Client: The target is a putative O-methyltransferase from Schistosoma.

Target sequence: MQLLSNMCYAINARKTIDIENLIDNGQSETFDFALIDADKQNYSNYYELCLKLIRPRGIIAIDNVIWSGLVVDETDQTSETVGIREVNDLIARDNRVRISLLNLGDGLTIVVKK

Starting binder: MSEEEKALVILARLATKIAKGRFTPEDVEEMEAIQERFPDDEDIQDMYNIVLALENGDAADVLQIGLN

Consultant: Every structure and outcome discussed here comes from prediction rather than measurement.

Client: What does M1S+G66F do to the binder?

Consultant: Predicted affinity is essentially unchanged, so the starting binder remains the parent sequence. Glycine 66 only grazes the target, whereas phenylalanine lies against target A10, I11 and N12 and makes backbone hydrogen bonds with I11 and A13. These extra contacts bring no evident benefit. Position 1 has no lasting partner either way.

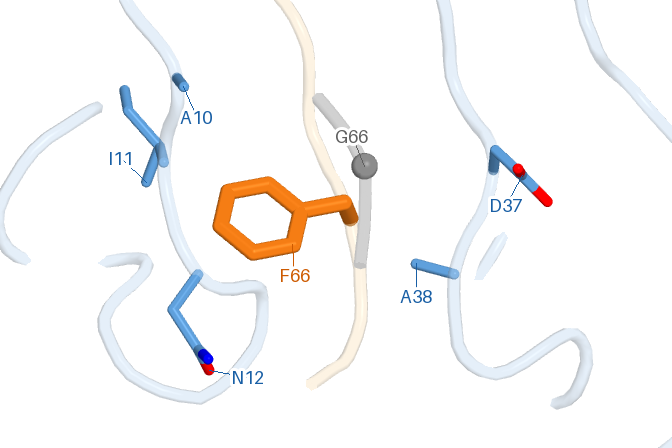
G66F near target A10, I11 and N12, with the old side chain gray, the new one orange and target residues blue. The close-ups each come from a single predicted structure, whose polar contacts are dashed; the text goes by what most predictions agree on, which may be fewer bonds.

Client: How about D61R+L67N?

Consultant: Predicted affinity increases, and this variant becomes the parent sequence. On the binder's strand, D61 puts a negative charge beside target D32. Arginine keeps the backbone pairing there and adds hydrogen bonds to target Q27 and T30. Loop residue 67 gives up its packing against target A38. Relief of charge repulsion is a plausible cause, though neither substitution is isolated.

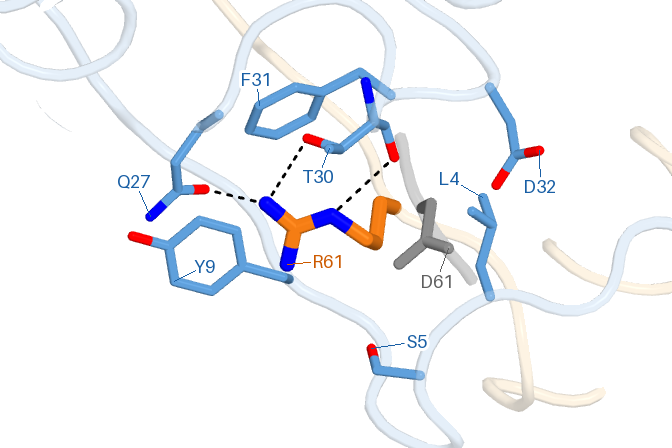
D61R with target Q27, T30, F31 and D32.

Client: And L8V+V62W?

Consultant: The pair is predicted to be tolerated, without a gain, so it is not kept. In the first helix, valine 8 rests against target L101, which leucine only skims. On the strand, tryptophan 62 meets target C8 and F33, while valine's backbone bond to target Y9 disappears. These changes may offset one another.

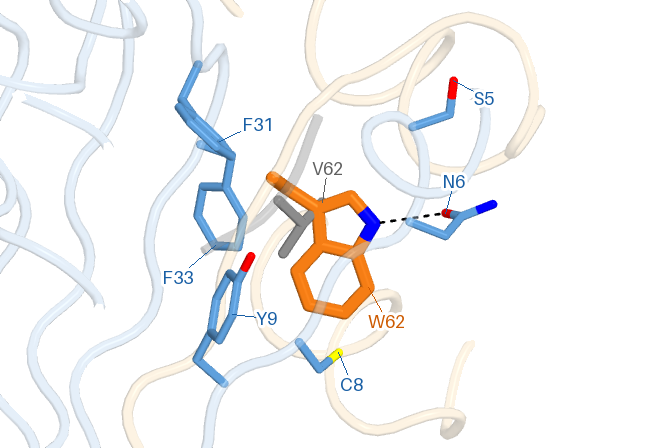
V62W beside target C8, Y9 and F33.

Client: What happens with N49F+L63V?

Consultant: Predicted binding stays about level, and the parent sequence stands. Position 49, in the third helix, engages the target with neither side chain. Valine 63 loses leucine's contact with target I11 but retains F31, A34 and L53, plus the backbone bonds to F33 and L35. A smaller hydrophobic residue seems adequate here.

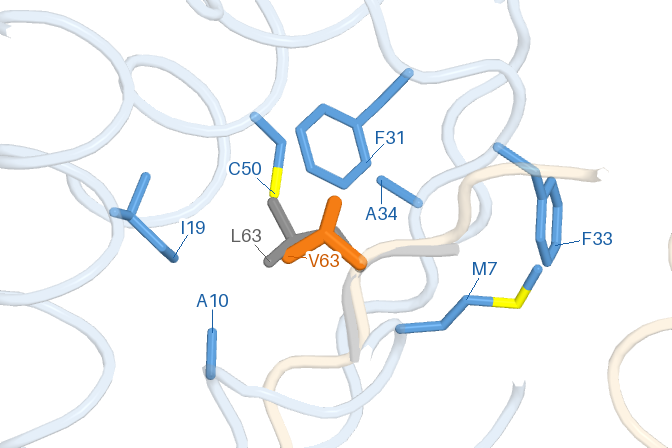
L63V among target F31, F33 and A34.

Client: How does I50Q+I65L fare?

Consultant: It is a poorer predicted binder and is set aside. In the third helix, I50 sits against target I59, a hydrophobic contact that polar glutamine largely gives up. On the strand, leucine 65 preserves the backbone pairing and still meets target I19, Y46 and C50, but loses I36. Either change could be responsible.

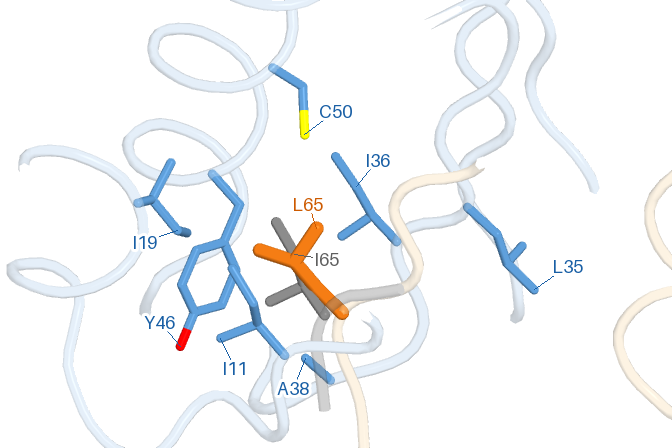
I65L with target I19, I36, Y46 and C50.

Client: What about A12K+D46E?

Consultant: That gives a large predicted loss, and the variant is dropped. In the parent sequence, first-helix A12 lies against target I110, and third-helix D46 forms a salt bridge with target R57. The variant cannot be placed reliably on the target, so its contacts are unknown. I suspect a long, charged lysine fits poorly into alanine's hydrophobic spot, but D46E may contribute.

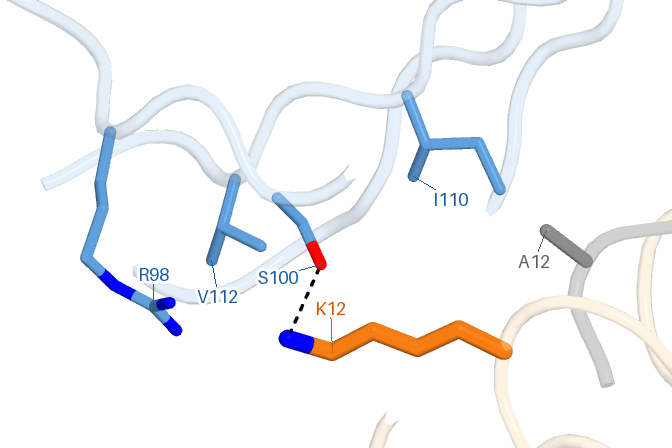
A12K in relation to target R98, S100, I110 and V112.

Client: What comes of L54M+G66P?

Consultant: This variant is predicted to bind more tightly, and both substitutions carry forward. In the third helix, flexible methionine 54 settles against target F33, which leucine hardly reaches. Proline 66 loses glycine's backbone bond to target A13, but neighboring binder N67 gains one to target D37 and contacts A38. Proline's rigidity may steer the strand's end into place, though the credit cannot be divided.

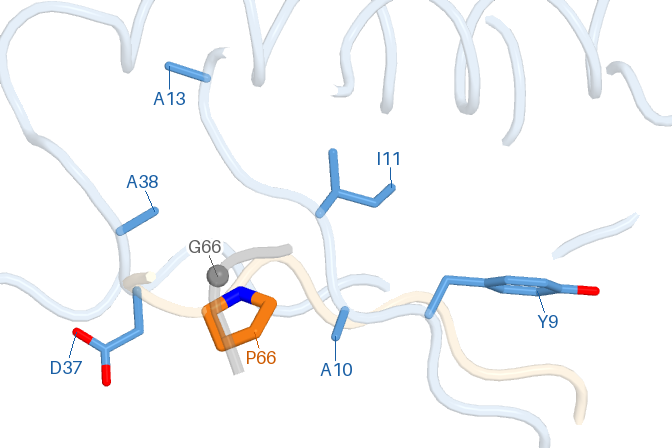
G66P near target A13, D37 and A38.

Client: And K20M+A59I?

Consultant: Predicted affinity decreases sharply, so neither is kept. First-helix K20 lies along target L35 and forms salt bridges with D37 and D63. Uncharged methionine cannot replace those bridges and merely brushes D37. Loop residue 59 gains only a glancing contact with target D32. The lost charge pairing is the likeliest explanation.

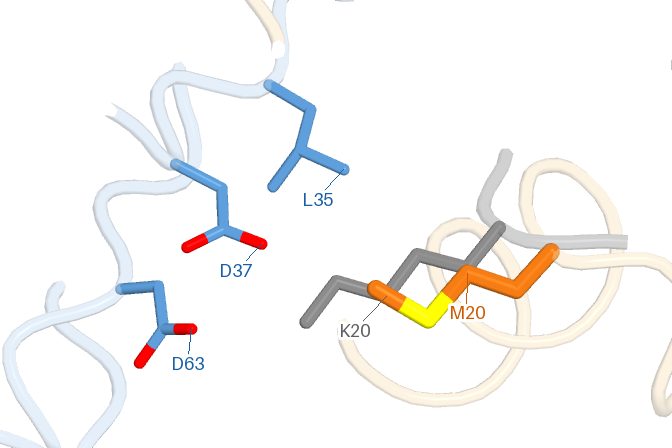
K20M with target L35, D37 and D63.

Client: What does R13F+E42D do?

Consultant: It is probably a predicted loss, with some doubt, and the parent sequence stays. Position 13, in the first helix, trades a salt bridge with target D106 for packing against L108. In the third helix, residue 42 goes from a faint contact with target R57 to a backbone hydrogen bond. New contacts also appear elsewhere, but perhaps do not repay the lost bridge.

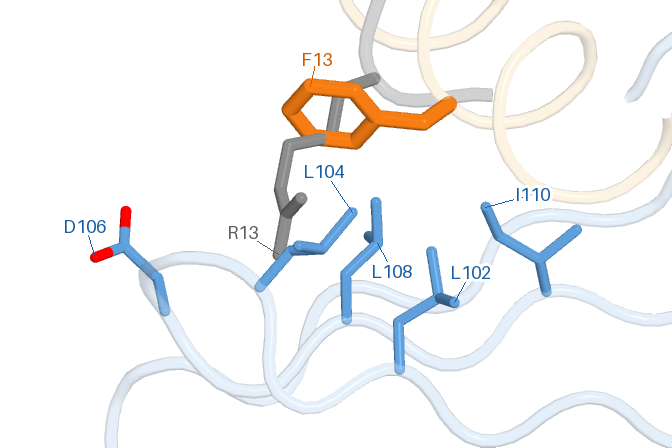
R13F beside target L102, D106 and L108.

Client: How about E42P+R61P?

Consultant: This pair is predicted to be severely damaging and is discarded. Proline 61 keeps a backbone bond with target D32 but loses arginine's hydrogen bonds to Q27, T30 and F33. Proline has neither a polar side chain nor a backbone NH to donate, which may explain that. At 42 it loses a marginal contact with target R57 and could also disturb the helix.

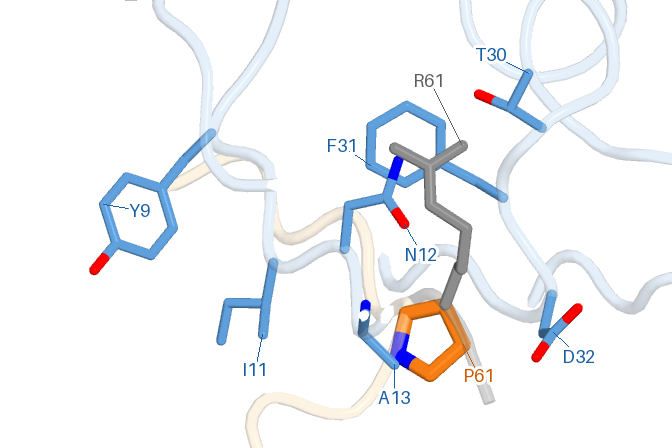
R61P near target T30, F31 and D32.

Client: What is the outcome for R13I+A15K?

Consultant: It is a far poorer predicted binder and goes no further. In the parent's first helix, R13 pairs with target D106 and A15 nestles against target F33. No dependable bound arrangement emerges for the variant. Removing a salt bridge and pushing lysine into a snug nonpolar site could each hurt.

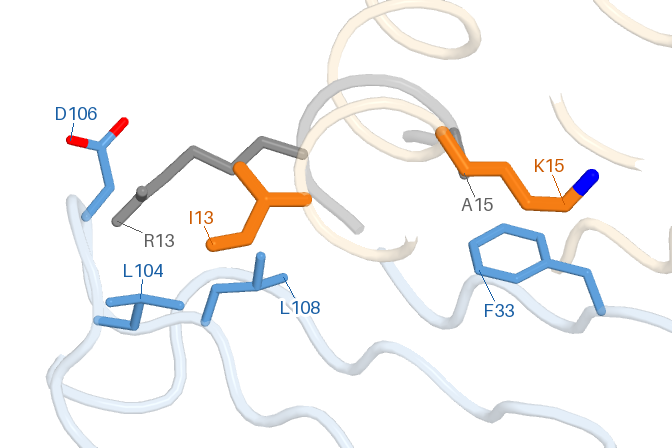
R13I+A15K with target F33, D106 and L108.

Client: And E42Y+A59V?

Consultant: The variant is predicted to bind more weakly, so it is not adopted. Tyrosine 42 lies against target R57 and hydrogen bonds to it, where glutamate makes little contact. Valine 59 grazes target M7 and D32, unlike alanine, and binder D46 gains a salt bridge with target R55. The contacts do not explain this loss.

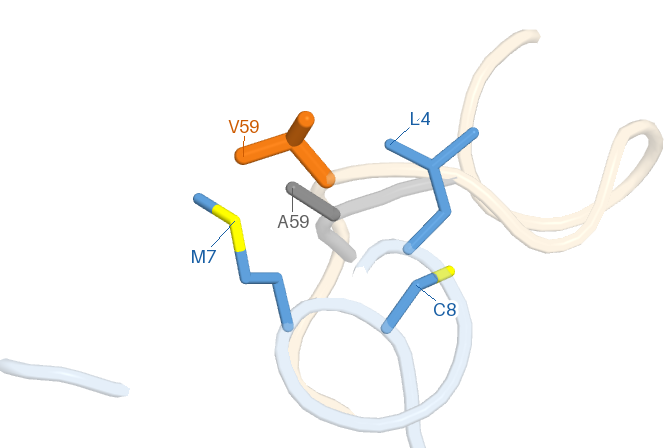
A59V near target L4, M7 and C8.

Client: What happens with M1R+I65L?

Consultant: Predicted affinity decreases, leaving the parent sequence in place. Residue 1 still has no stable partner. Leucine 65 keeps isoleucine's partners and adds target A13, so there is no obvious missing contact. Still, both variants containing I65L give predicted losses, which suggests that this hydrophobic pocket prefers isoleucine, whose branching also suits a strand.

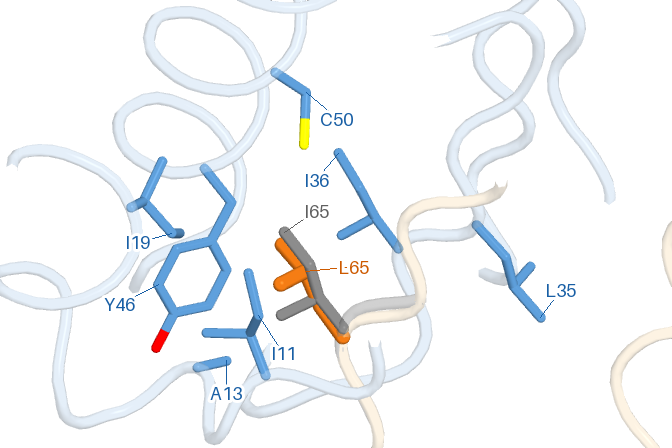
I65L among target A13, I19, I36, Y46 and C50.

Client: How does L8K+Q64H compare?

Consultant: It is a predicted gain and becomes the parent sequence. Lysine 8 rests against target I99, and histidine 64, on the strand, against target L35. The old residues only skim those partners. Lysine's long hydrocarbon stem can cover a nonpolar surface while its charge stays in water. Closer packing at either site may account for the result.

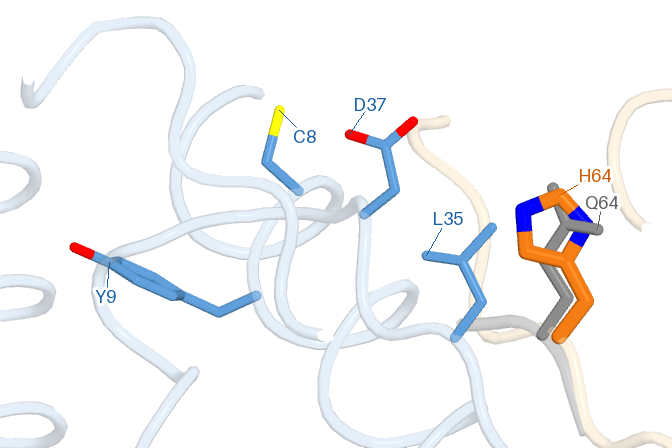
Q64H beside target L35 and D37.

Client: What about T16F+D43A?

Consultant: This is predicted to be damaging and is not retained. In the first helix, phenylalanine 16 keeps threonine's contact with target L35 and adds D63 and L108. In the third, alanine 43 loses aspartate's salt bridge with target R98 and its contact with I99. Despite some gains elsewhere, binder K8, V9 and M47 also lose packing. The missing bridge, or a bulky ring nudging the helices, could be the cause.

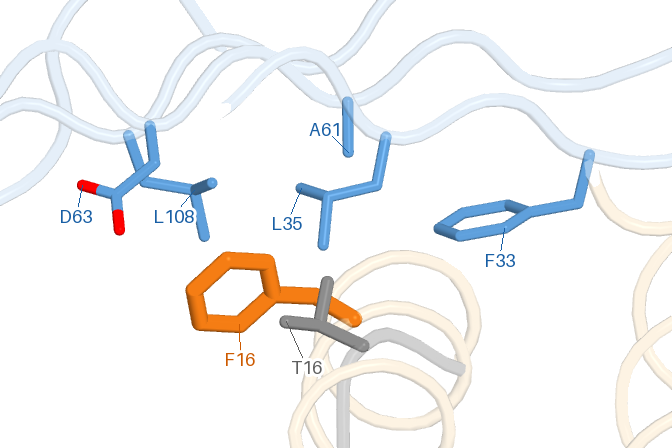
T16F with target L35, D63 and L108.

Client: And V9L+A12G?

Consultant: The pair is predicted to be advantageous, so both join the parent sequence. In the first helix, valine 9 contacts target I110, while leucine also reaches L101, L102 and N103. Glycine 12 has less contact with target I110 than alanine does, yet binder K8 now meets target L101, and binder M47 meets target V112. Leucine's reach may drive the gain, or glycine may let the helix sit closer.

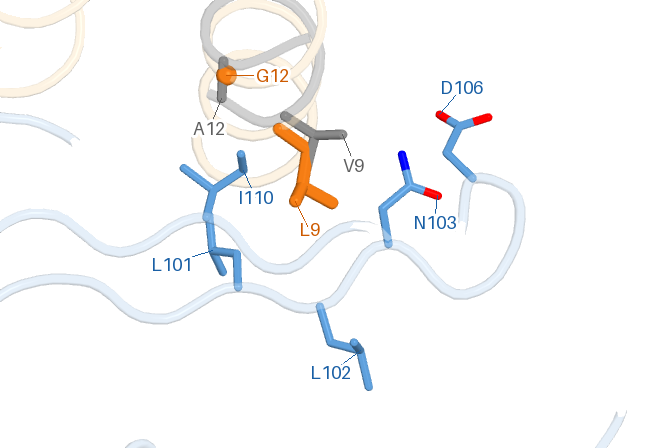
V9L+A12G near target L101, L102, N103 and I110.

Client: What does D46G+A60V do?

Consultant: Predicted affinity hardly moves, and the parent sequence is unchanged. Glycine 46 gives up the salt bridge with target R57, while loop residue 60 touches target D32 as either alanine or valine. That bridge appears dispensable, unless valine compensates for it.

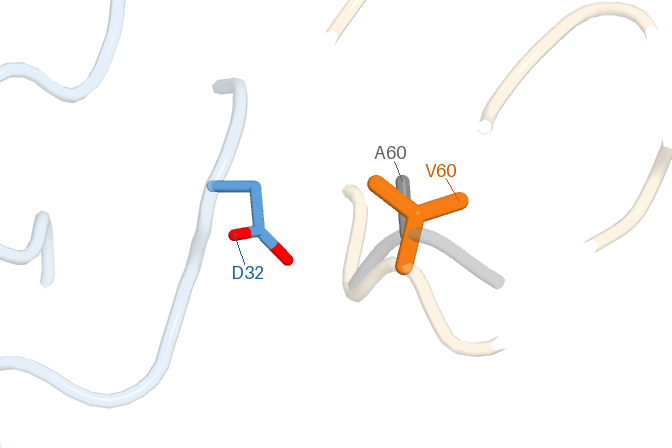
A60V beside target D32.

Client: How about M54F+N67L?

Consultant: It is predicted to bind much more weakly and is rejected. Residue 54 leaves target F33 for C8, the binder shifts, and its K8 and L9 lose contacts. Leucine 67 retains asparagine's interactions with target D37 and A38 and adds D39. A rigid ring may fit poorly where methionine can bend, although a nonpolar leucine beside the target's aspartates could also be costly.

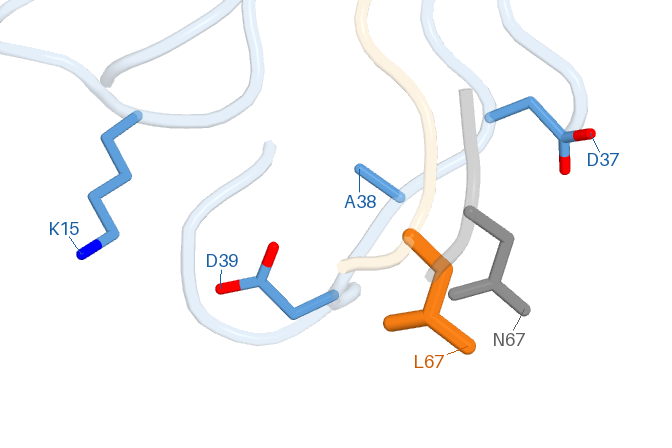
N67L with target D37, A38 and D39.

Client: Which design comes out best overall?

Consultant: The one carrying L8K+V9L+A12G+L54M+D61R+Q64H+G66P+L67N. It is a far better predicted binder than the starting design, and its interface is modelled with confidence.

Final sequence: MSEEEKAKLILGRLATKIAKGRFTPEDVEEMEAIQERFPDDEDIQDMYNIVLAMENGDAARVLHIPNN

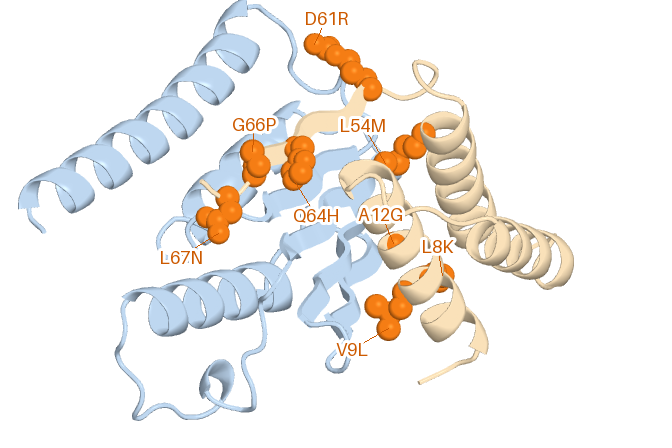
The whole final complex, with the target pale blue, the binder pale orange and side chains that differ from the start as orange spheres.

Client: So what does this target want from a binder?

Consultant: The predictions favor a strand that pairs its backbone with the target between D32 and D37, supported by two helices. Since the substitutions come in pairs, preferences at single positions remain inferences.

On the strand, they favor arginine at 61, hydrogen bonding to target Q27 and T30, a hydrophobic leucine or valine at 63, and isoleucine at 65 against target I19, I36 and Y46. Binder H64, P66 and N67 suit the rest of that stretch.

On the helices, they favor leucine at 9 against the target patch around L101 and I110, lysine at 8 along target I99, methionine at 54 against target F33, and hydrophobic residues at 47 and 50 over target I59. Binder positions 12 and 15 seem best kept small. Complementary charges surround this packing: binder K20 with target D37 and D63, binder R13 with target D106, and binder D43 with target R98.

The predictions argue against removing those charges, and against lysine at 12 or 15, aspartate or proline at 61, and leucine at 65. Phenylalanine at 16 or 54 and larger residues at 59 also warrant caution, since added bulk can create contacts while predicted affinity falls.